# Side Chains at the Strand Interface of an Organic Solvent Tolerance-Like Domain

One aspartate stands out at this site. It lies in a loop among mostly uncharged neighbors, and it offers a binder a negative charge to answer. Around it, the target presents strands lined with leucine, valine, threonine and alanine. The target is the organic solvent tolerance-like N-terminal domain-containing protein from a Trueperaceae bacterium, and the binder is a minibinder of 70 residues.

Every verdict on binding here rests on a computed estimate of the interface, and the structures too are modelled, not measured.

Target sequence: MALALLAASALAEDAAPLAELTVTAFGAQTLDLATGFTELPDGGIVVDQGSGVRLEAPWLRYADGERLEATEAVLTGAFGTMDAAEVVLDLERRLLIVEGGMTLRVDGAVVRARSLRFDADDGWLWARGDVSGDAPTFEAALLLYDTASGRIVLAPAYAYEDGPLLLRADADGAALQLTPERDETGAIVGYDASTALDADVAERLAAASEE

Starting design: MIKNSLDDIPVIFYFIEDGKTYPVTVYYKEEDGEKKPLVFIDTDPDEISDEVLDLIRDFLKRQYDNPEFN

Computed backbone of the complex, before any changes:
């Protein structure tokens, strides 16, 4: 699953994710001393020292200690590649925010959504807005992912297809938790599907749904 | 924190305050195998206030380790 590779990136935690960013500008930078924002009108590259994730965009701006913003960004890392229309790296909240649409590509699998959030403090990722994927095929109103355990939640309405297995819920239905089944090496070999959510999952899903 | 790289020099900043632009160029010299940032503030000292100059220097000291100013 494409999201499992984000967990592998988190294992390099000697520097915390979304704490130290290094910028390489493609051209001049313009700093407005009244606002404290630095603009890169020719774009640049940003490396998150904690995760090794590299962001490249044709336009960036940043306010040191607060946030970095990018448009039409390409993020690459151990997870694969993500195209994102609008990105904010919020350094105060340690939160990655994507708006305006994103396409994630991992090992030939594609996941799409209108928005995505990743909280570097708790390791949860959630995507909203016509969430879909093609390996396995799914659609969901909201996808929640625990990068630490690999658990995935599909919030209704959803459709999920895995070989002969077809699971669906309309908007009134229960959310689906997919819990990884792992072999002796720790590799995910399948998922246990259940509408009985773990208590921490149910709590986090409620919080994510309000955002 | 956000740091600037020296991997693609010269690094050019245009600081803006009260409608005036202050160009600054950063490059480096090597001392004992280490890159030492060199900052050129390209505004006549008579045409920049001490307050603005301090703001520029403070920003660049956050972006680079131990920069040398002209």
């Amino acid at each position: 699953m494409a999201l499992a590779l984000l967990a592998a990136s988190a294992l390099a935690e000697d520097a915390a994710p979304l704490a130290e960013l290094t910028v390489t500008a493609f051209g001049a930078q313009t700093l407005d001393l009244a606002t404290g924002f630095t603009e890169l009108p020719d774009g640049g590259i940003v490396v998150d020292q904690g995760s090794g994730v590299r962001l490249e965009a044709p336009w960036l701006r940043y306010a040191d200690g607060e946030r970095l913003e990018a448009t039409e960004a390409v993020l690459t890392g151990a997870f694969g590649t993500m195209d994102a229309a609008e990105v904010v790296l919020d350094l105060e909240r340690r939160l990655l925010i994507v708006e305006g649409g994103m396409t994630l590509r991992v090992d030939g699998a594609v996941v799409r959504a209108r928005s995505l959030r990743f909280d570097a403090d708790d390791g949860w990722l959630w995507a909203r807005g016509d969430v879909s994927g093609d390996a396995p095929t799914f659609e969901a109103a909201l996808l929640l992912y625990d990068t630490a355990s690999g658990r995935i939640v599909l919030a209704p309405a959803y459709a999920y297809e895995d070989g002969p297995l077809l699971l669906r819920a309309d908007a009134d239905g229960a959310a689906l938790q997919l819990t990884p089944e792992r072999d002796e090496t720790g590799a995910i070999v399948g998922y246990d599907a259940s509408t009985a959510l773990d208590a921490d999952v149910a709590e986090r899903l409620a919080a994510a749904s309000e955002e | 924190m956000i740091k600037n790289s020296l991997d693609d020099i010269p690094v050019i900043f245009y600081f803006i305050e009260d409608g005036k632009t202050y160009p600054v160029t950063v490059y480096y010299k090597e001392e004992d195998g280490e890159k030492k940032p060199l900052v050129f503030i390209d505004t006549d000292p008579d045409e920049i206030s001490d307050e603005v100059l301090d703001l520029i220097r403070d920003f660049l000291k956050r972006q680079y380790d131990n920069p040398e100013f002209n």

## The Paired Strands

The aspartate is the target's Asp64, and in the starting design the binder's Arg62, on its helix, formed a salt bridge with it. Most of the remaining interface came from two binder strands. The first, beginning at Met1, formed backbone hydrogen bonds with the target's Ala19, Leu21 and Val23. The second, running through Ile12, Tyr14 and Ile16, did the same with the target's Gln29, Leu31 and Leu33. The side chains of these strands and of the helix filled in the rest. This design was the first baseline.

The first mutant carried Lys3→His + Ile12→Arg + Tyr14→His. Lys3 sat in the first strand, its backbone bonded to the target's Leu21 and Val23. In the second strand, Ile12 rested against the target's Ala28, and Tyr14 touched both Ala28 and Thr30. Together the edits were expected to hurt binding, and the baseline stood. All three backbone pairings survived, and Arg12 still met Ala28, but His14 no longer reached Thr30. Elsewhere, Met1 lost its contact with the target's Glu20. A likely contributor is the charge that Arg12 placed beside the small, nonpolar Ala28, though the trio cannot prove it.

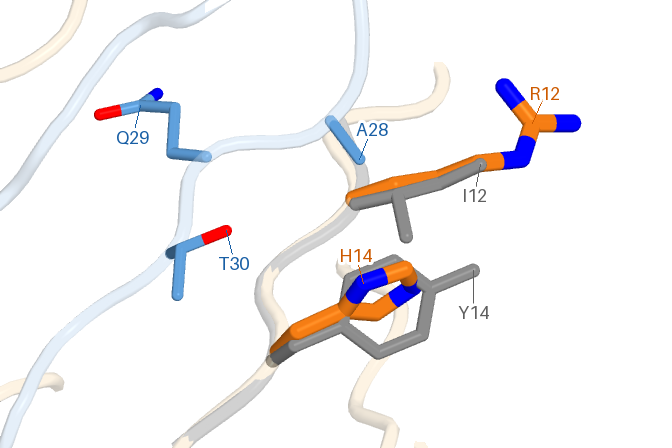
Tyr14→His and Ile12→Arg near the target's Ala28, Gln29 and Thr30, with old side chains in gray, new ones in orange and target residues in blue. Only one of the repeated predictions is pictured each time, with dashes for its possible hydrogen bonds; some don't hold up in repeat predictions, and the text doesn't count them.

The next mutant combined Ser5→Arg + Phe13→His + Arg62→Tyr on the same baseline. Ser5, in the loop after the first strand, held a backbone hydrogen bond with the target's Val23 and touched Thr24. Phe13 lay against the target's Gln29, and Arg62 bridged to Asp64. The predicted effect was strongly negative, so the baseline was unchanged. Arg5 kept the backbone bond but lost Thr24, and His13 was left with only a marginal contact to Gln29. Tyr62 still reached Asp64 through a hydrogen bond. The smaller, more polar ring at position 13 may have cost contact, but the three edits cannot be separated.

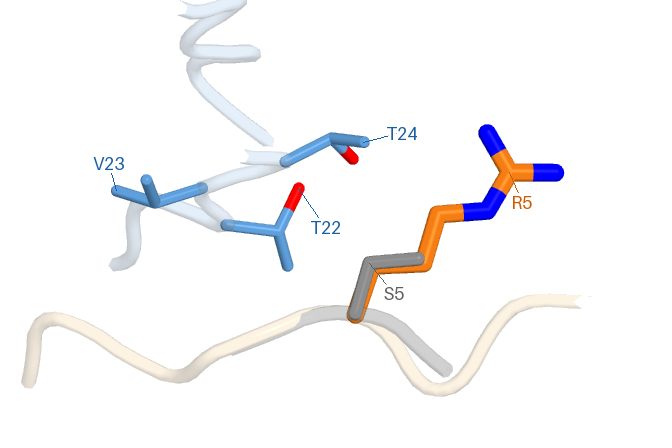
Ser5→Arg beside the target's Thr22, Val23 and Thr24.

## The Loop Beside Thr24 and Ala25

A single edit followed, Asp8→Asn. Asp8 sat in the loop between the binder's two strands, where it made only weak contact with the target's Thr24 and Ala25. The edit was predicted to stabilize the complex, and the mutant became the new baseline. Asn8 settled against Thr24, and its side chain formed a hydrogen bond to the backbone of Ala25. In exchange, Ser5 lost its contact with Thr24 and Ile12 its contact with Ala28. The likely reason is that the neutral amide keeps the size of aspartate without its negative charge, and so suits this uncharged stretch better.

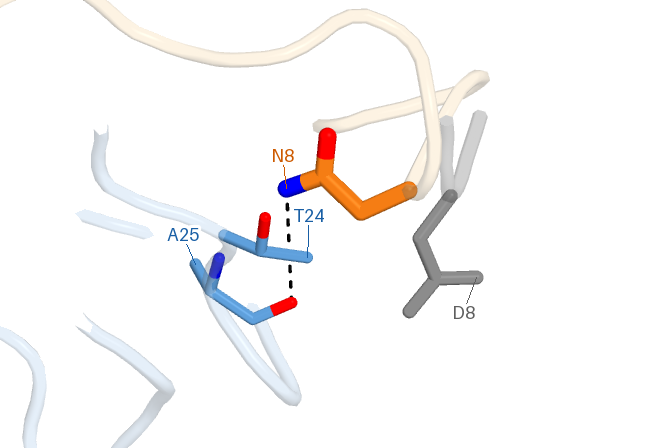
Asp8→Asn beside the target's Thr24 and Ala25.

## The Aromatic Side Chains

Three phenylalanines were then changed at once: Phe13→Tyr + Phe15→Gln + Phe59→Trp. In the baseline, Phe13 touched the target's Gln29, Phe15 covered Leu31 and Leu33, and Phe59, on the helix, lay against Leu31 and Tyr62. The combination was predicted to destabilize the complex severely, and the baseline was kept. The model could not place the new side chains reliably, so there are no new contacts to compare. One plausible factor is Gln15, which would set a polar group against two leucines, but the other two edits may share the blame.

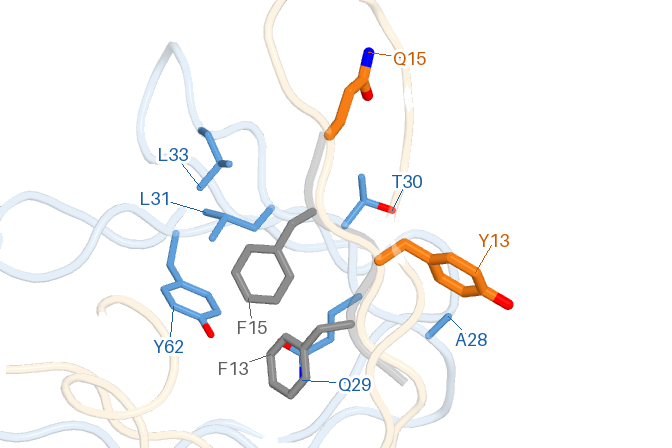
Phe13→Tyr and Phe15→Gln in the region of the target's Ala28, Gln29, Thr30, Leu31, Leu33 and Tyr62.

## The Second Strand Against Ala28 and Thr30

Tyr14→His was next tried alone. Tyr14 touched the target's Ala28 and Thr30 with its side chain, while its backbone paired with Gln29 and Leu31. The predicted effect was positive, and His14 joined the baseline. The backbone pairing was intact, but the histidine side chain made no steady contact of its own; instead, Ile12 regained Ala28. Perhaps the smaller ring leaves more room beside these small target residues. The result also shifts suspicion for the first mutant's loss toward Lys3→His or Ile12→Arg, although that test was made before Asn8 was in place.

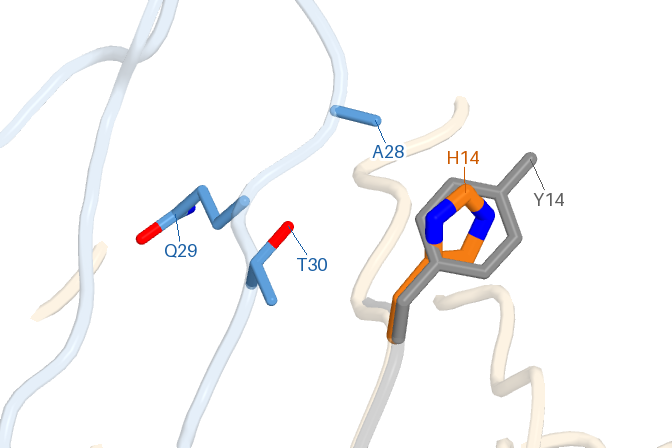
Tyr14→His near the target's Ala28, Gln29 and Thr30.

The following mutant carried Pro10→Ile + Ile16→Lys + Asp58→Glu. Pro10, in the second strand, and Asp58, on the helix, had no steady contact with the target. Ile16 rested against the target's Thr30, its backbone bonded to Leu31 and Leu33. This combination was expected to hurt binding badly, and the baseline remained. Yet Lys16 kept every contact of Ile16, Ile10 and Glu58 touched nothing steadily, and His14 even gained Thr30. The contacts do not explain the loss.

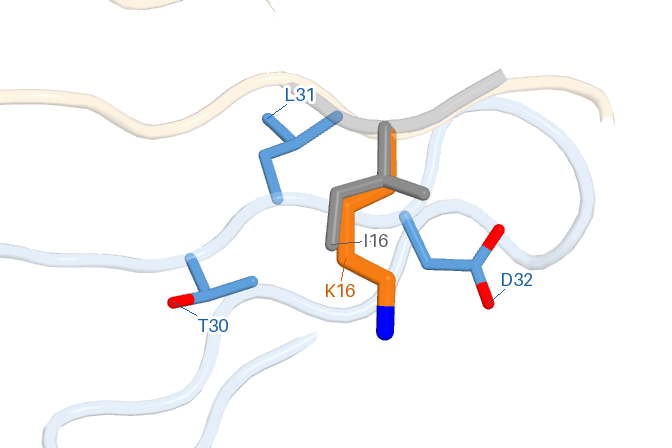
Ile16→Lys near the target's Thr30, Leu31 and Asp32.

Lysine at position 16 appeared again in Ile12→Glu + Ile16→Lys + Glu17→Asp. Ile12 touched the target's Ala28, Ile16 touched Thr30, and Glu17 touched Leu33. The mutant was predicted to destabilize the complex, so it was not carried forward. All three new residues held the contacts of the old ones, and Ser5, Asn8 and His14 gained contacts with Thr24 or Thr30. Contact alone therefore cannot account for the result; a charged Glu12 against nonpolar Ala28 is one possible cost.

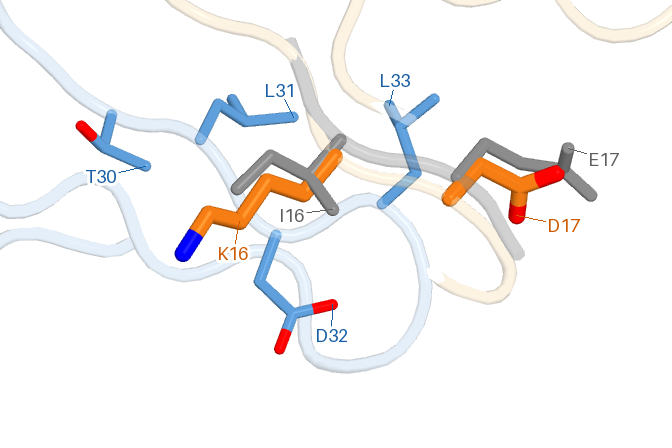
Ile16→Lys and Glu17→Asp near the target's Thr30, Leu31, Asp32 and Leu33.

Asp58→Glu was then tested by itself. Asp58 had no steady contact with the target. The edit was predicted to make essentially no difference, and the baseline stayed as it was. Glu58 made no steady contact either, which fits an edit that preserves charge at a position away from the interface.

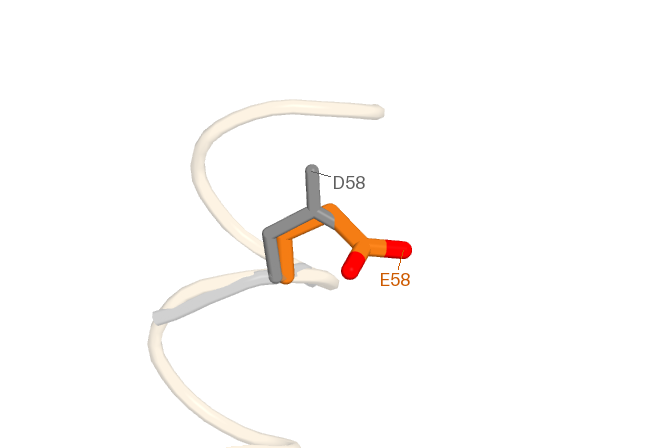
Asp58→Glu on the binder's helix, with no target residue close enough to be drawn.

Ile16→Lys received the same isolated test. Ile16 lay against the target's Thr30 and paired through its backbone with Leu31 and Leu33. Here too the predicted effect was neutral, and the baseline did not change. Lys16 reproduced all of those contacts. Threonine carries both a methyl and a hydroxyl group, which may be why it accepts either neighbor. With Lys16 and Glu58 each neutral alone, Pro10→Ile becomes the chief suspect in the earlier severe loss, unless the edits interact.

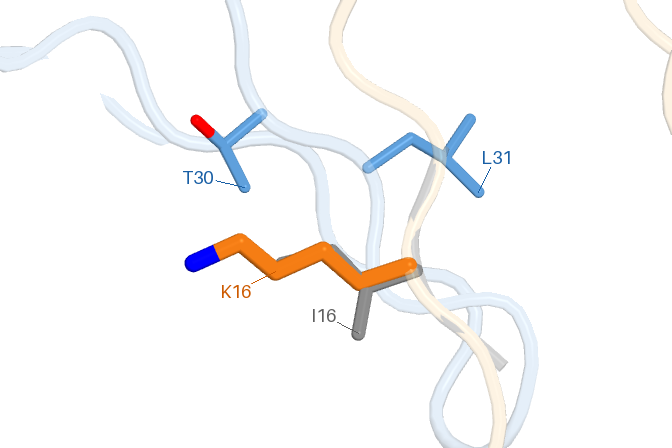
Ile16→Lys beside the target's Thr30 and Leu31.

## The Leucine Pair

Attention then moved to the target's Leu31 and Leu33 with Phe15→Val + Arg57→Tyr + Asn70→Ile. Phe15 covered both leucines from the second strand. Arg57, on the helix, and Asn70, at the chain's end, had no steady contact with the target. The trio was predicted to stabilize the complex, and all three edits entered the baseline. Val15 still touched both leucines, Tyr57 and Ile70 remained without steady contacts, and Arg62 added close contact with Asp64 to its salt bridge. Valine is nonpolar, like the leucines it meets, but the gain cannot be assigned to it alone.

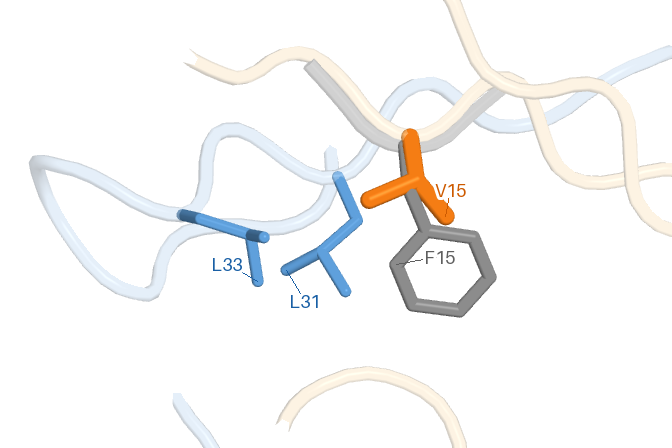
Phe15→Val against the target's Leu31 and Leu33.

## The Helix Beside Leu31 and Asp64

On the helix, Phe59→Gln was tried alone. Phe59 touched the target's Leu31. The predicted effect was close to zero, and phenylalanine was retained. Gln59 still touched Leu31, but Arg62 lost both its contact and its salt bridge with Asp64, while the binder's Gln63 gained a hydrogen bond to the target's Thr38. These changes may have offset one another.

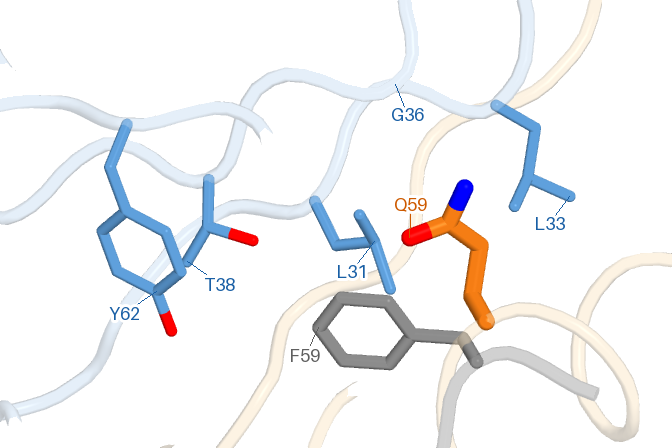
Phe59→Gln near the target's Leu31, Leu33, Gly36, Thr38 and Tyr62.

Arg62→Gln addressed the aspartate directly. Arg62 held Asp64 through its salt bridge and close contact. The mutant was predicted to bind about as well as the baseline, which was left unchanged. Gln62 stayed against Asp64 and replaced the salt bridge with a hydrogen bond, while Gln63 gained one to the target's Tyr62. A polar, uncharged side chain apparently can stand in for the positive charge here.

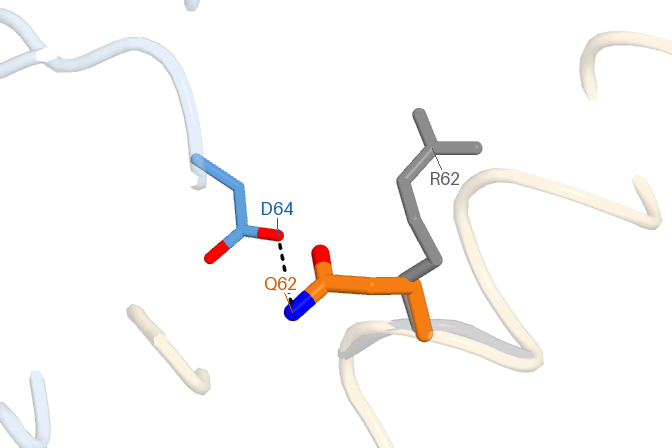
Arg62→Gln facing the target's Asp64.

The same position changed again in Phe13→Tyr + Glu17→Arg + Arg62→Trp. Phe13 touched the target's Gln29, Glu17 touched Leu33, and Arg62 bridged to Asp64. The combination was expected to hurt, and the baseline held. Tyr13 and Arg17 kept their predecessors' contacts, and Trp62 formed a hydrogen bond to Asp64 in place of the salt bridge. Since Gln62 had also given up that bridge without a predicted penalty, its loss alone is a poor explanation, and the contacts suggest no better one.

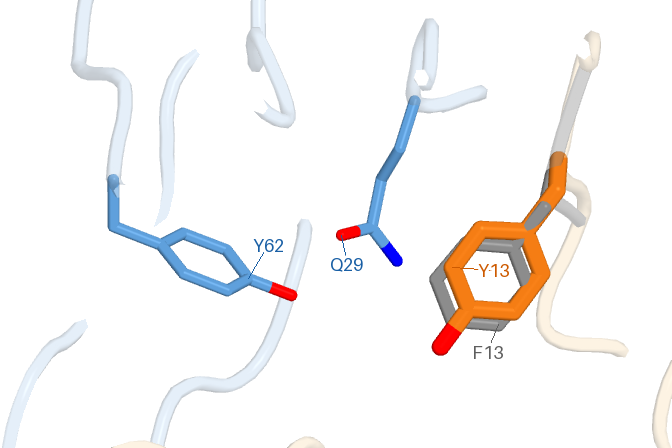
Phe13→Tyr near the target's Gln29 and Tyr62.

## The First Strand, the Loop and the Leucines

The next mutant joined Ile2→Arg + Ile16→Arg + Arg62→Met. Ile2, in the first strand, sat among the target's Leu21, Tyr62 and Leu91. Ile16 touched Thr30, and Arg62 bridged to Asp64. The predicted effect was strongly negative, and none of the edits was kept. Arg2 formed its own salt bridge with Asp64 but lost Leu91, while Met62 hardly met the aspartate at all. Arg16 kept its contacts, and Met1 lost its backbone bond to Ala19 and its contact with Glu20. A charged side chain among the leucines probably costs more than the relocated salt bridge returns, though the edits were not separated.

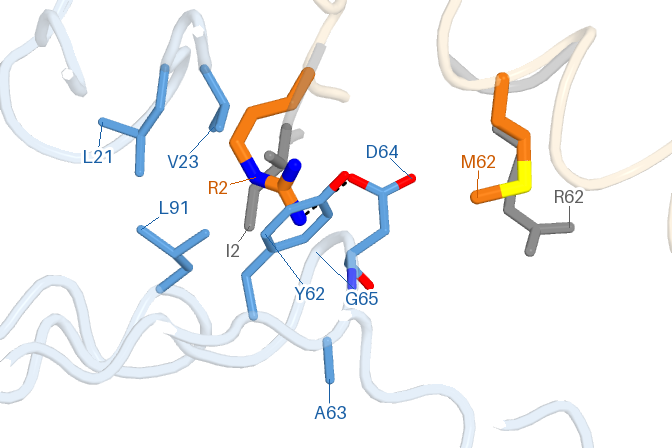
Ile2→Arg and Arg62→Met near the target's Leu21, Val23, Tyr62, Ala63, Asp64, Gly65 and Leu91.

In the loop, Ser5→Trp + Asn8→Ser was combined with Ile12→Val in the second strand. Ser5 paired with the target's Val23 through its backbone and had a hydrogen bond to Thr24. Asn8 held the backbone of Ala25, and Ile12 touched Ala28. The mutant was predicted to destabilize the complex severely, so the baseline survived. Trp5 lay against Thr22 and Thr24 and kept the backbone pairing, and Val12 kept Ala28, but Ser8 had no steady contact. The shorter serine's loss of the bond to Ala25 is a reasonable partial explanation.

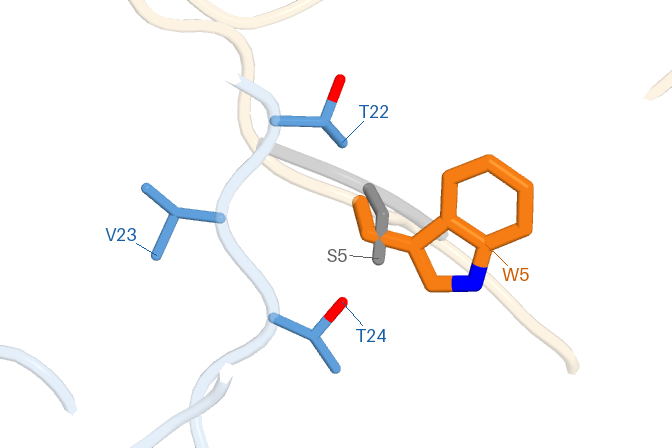
Ser5→Trp beside the target's Thr22, Val23 and Thr24.

Finally, Val15→Tyr was tested alone. Val15 touched the target's Leu31 and Leu33. The edit was expected to hurt binding severely, and valine stayed. Tyr15 still touched both leucines, so the contact did not disappear; Arg62, however, lost its close contact with Asp64. Tyrosine's polar hydroxyl near the leucines is a likely cost, one that neither phenylalanine nor valine carries.

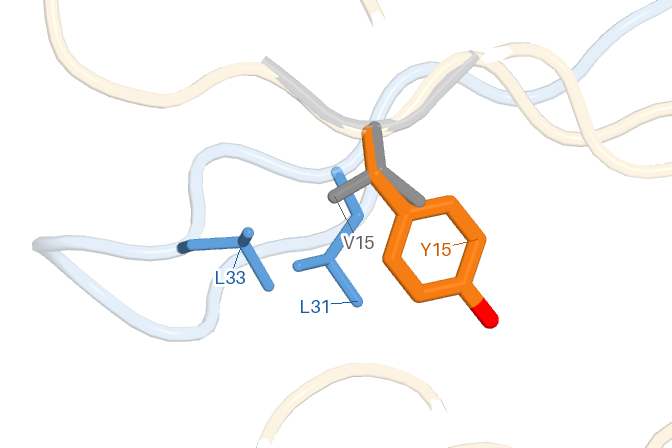
Val15→Tyr against the target's Leu31 and Leu33.

The best design overall was therefore the last baseline, with Asp8→Asn + Tyr14→His + Phe15→Val + Arg57→Tyr + Asn70→Ile relative to the start. It was predicted to bind far better than the starting design.

Final design: MIKNSLDNIPVIFHVIEDGKTYPVTVYYKEEDGEKKPLVFIDTDPDEISDEVLDLIYDFLKRQYDNPEFI

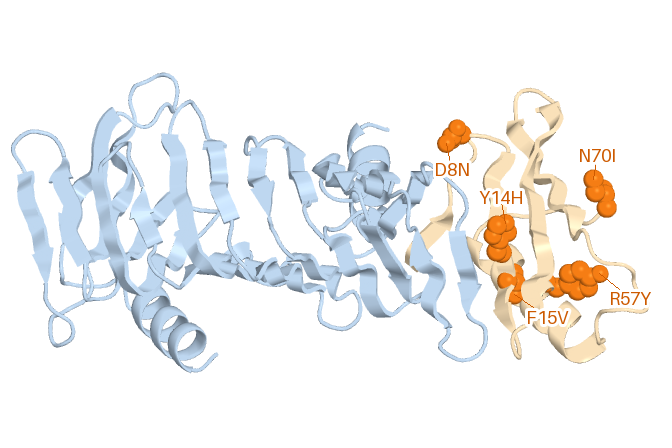
The whole final complex, with the target in pale blue, the binder in pale orange and the side chains that differ from the start as orange spheres.

## What This Target Wants From a Binder

The predictions favor a binder whose two strands pair with the target's backbone from Ala19 to Val23 and from Gln29 to Leu33. That pairing is not sufficient, because several mutants kept most of it and still fared badly.

Between the strands, position 8 favors asparagine, which can bond to the backbone of Ala25; aspartate was weaker, and serine lost the contact in a failed combination. Position 14 favors histidine over tyrosine. Position 15, facing Leu31 and Leu33, favors a nonpolar side chain. Tyrosine there is the clearest thing to avoid, while glutamine failed only in company.

Some positions look tolerant. Position 16 accepts isoleucine or lysine beside Thr30, position 59 accepts phenylalanine or glutamine near Leu31, and position 62 accepts arginine or glutamine at Asp64. Methionine at 62 nearly lost the aspartate, but its cost was never isolated.

The remaining advice is more tentative. Keeping isoleucine at positions 2 and 12, serine at 5, phenylalanine at 13 and proline at 10 is prudent, since every replacement tried there belonged to a losing combination. For positions 2 and 12, charge near nonpolar target residues is the plausible hazard. The benefit of Tyr57 and Ile70 also remains unresolved, because they arrived together with Val15.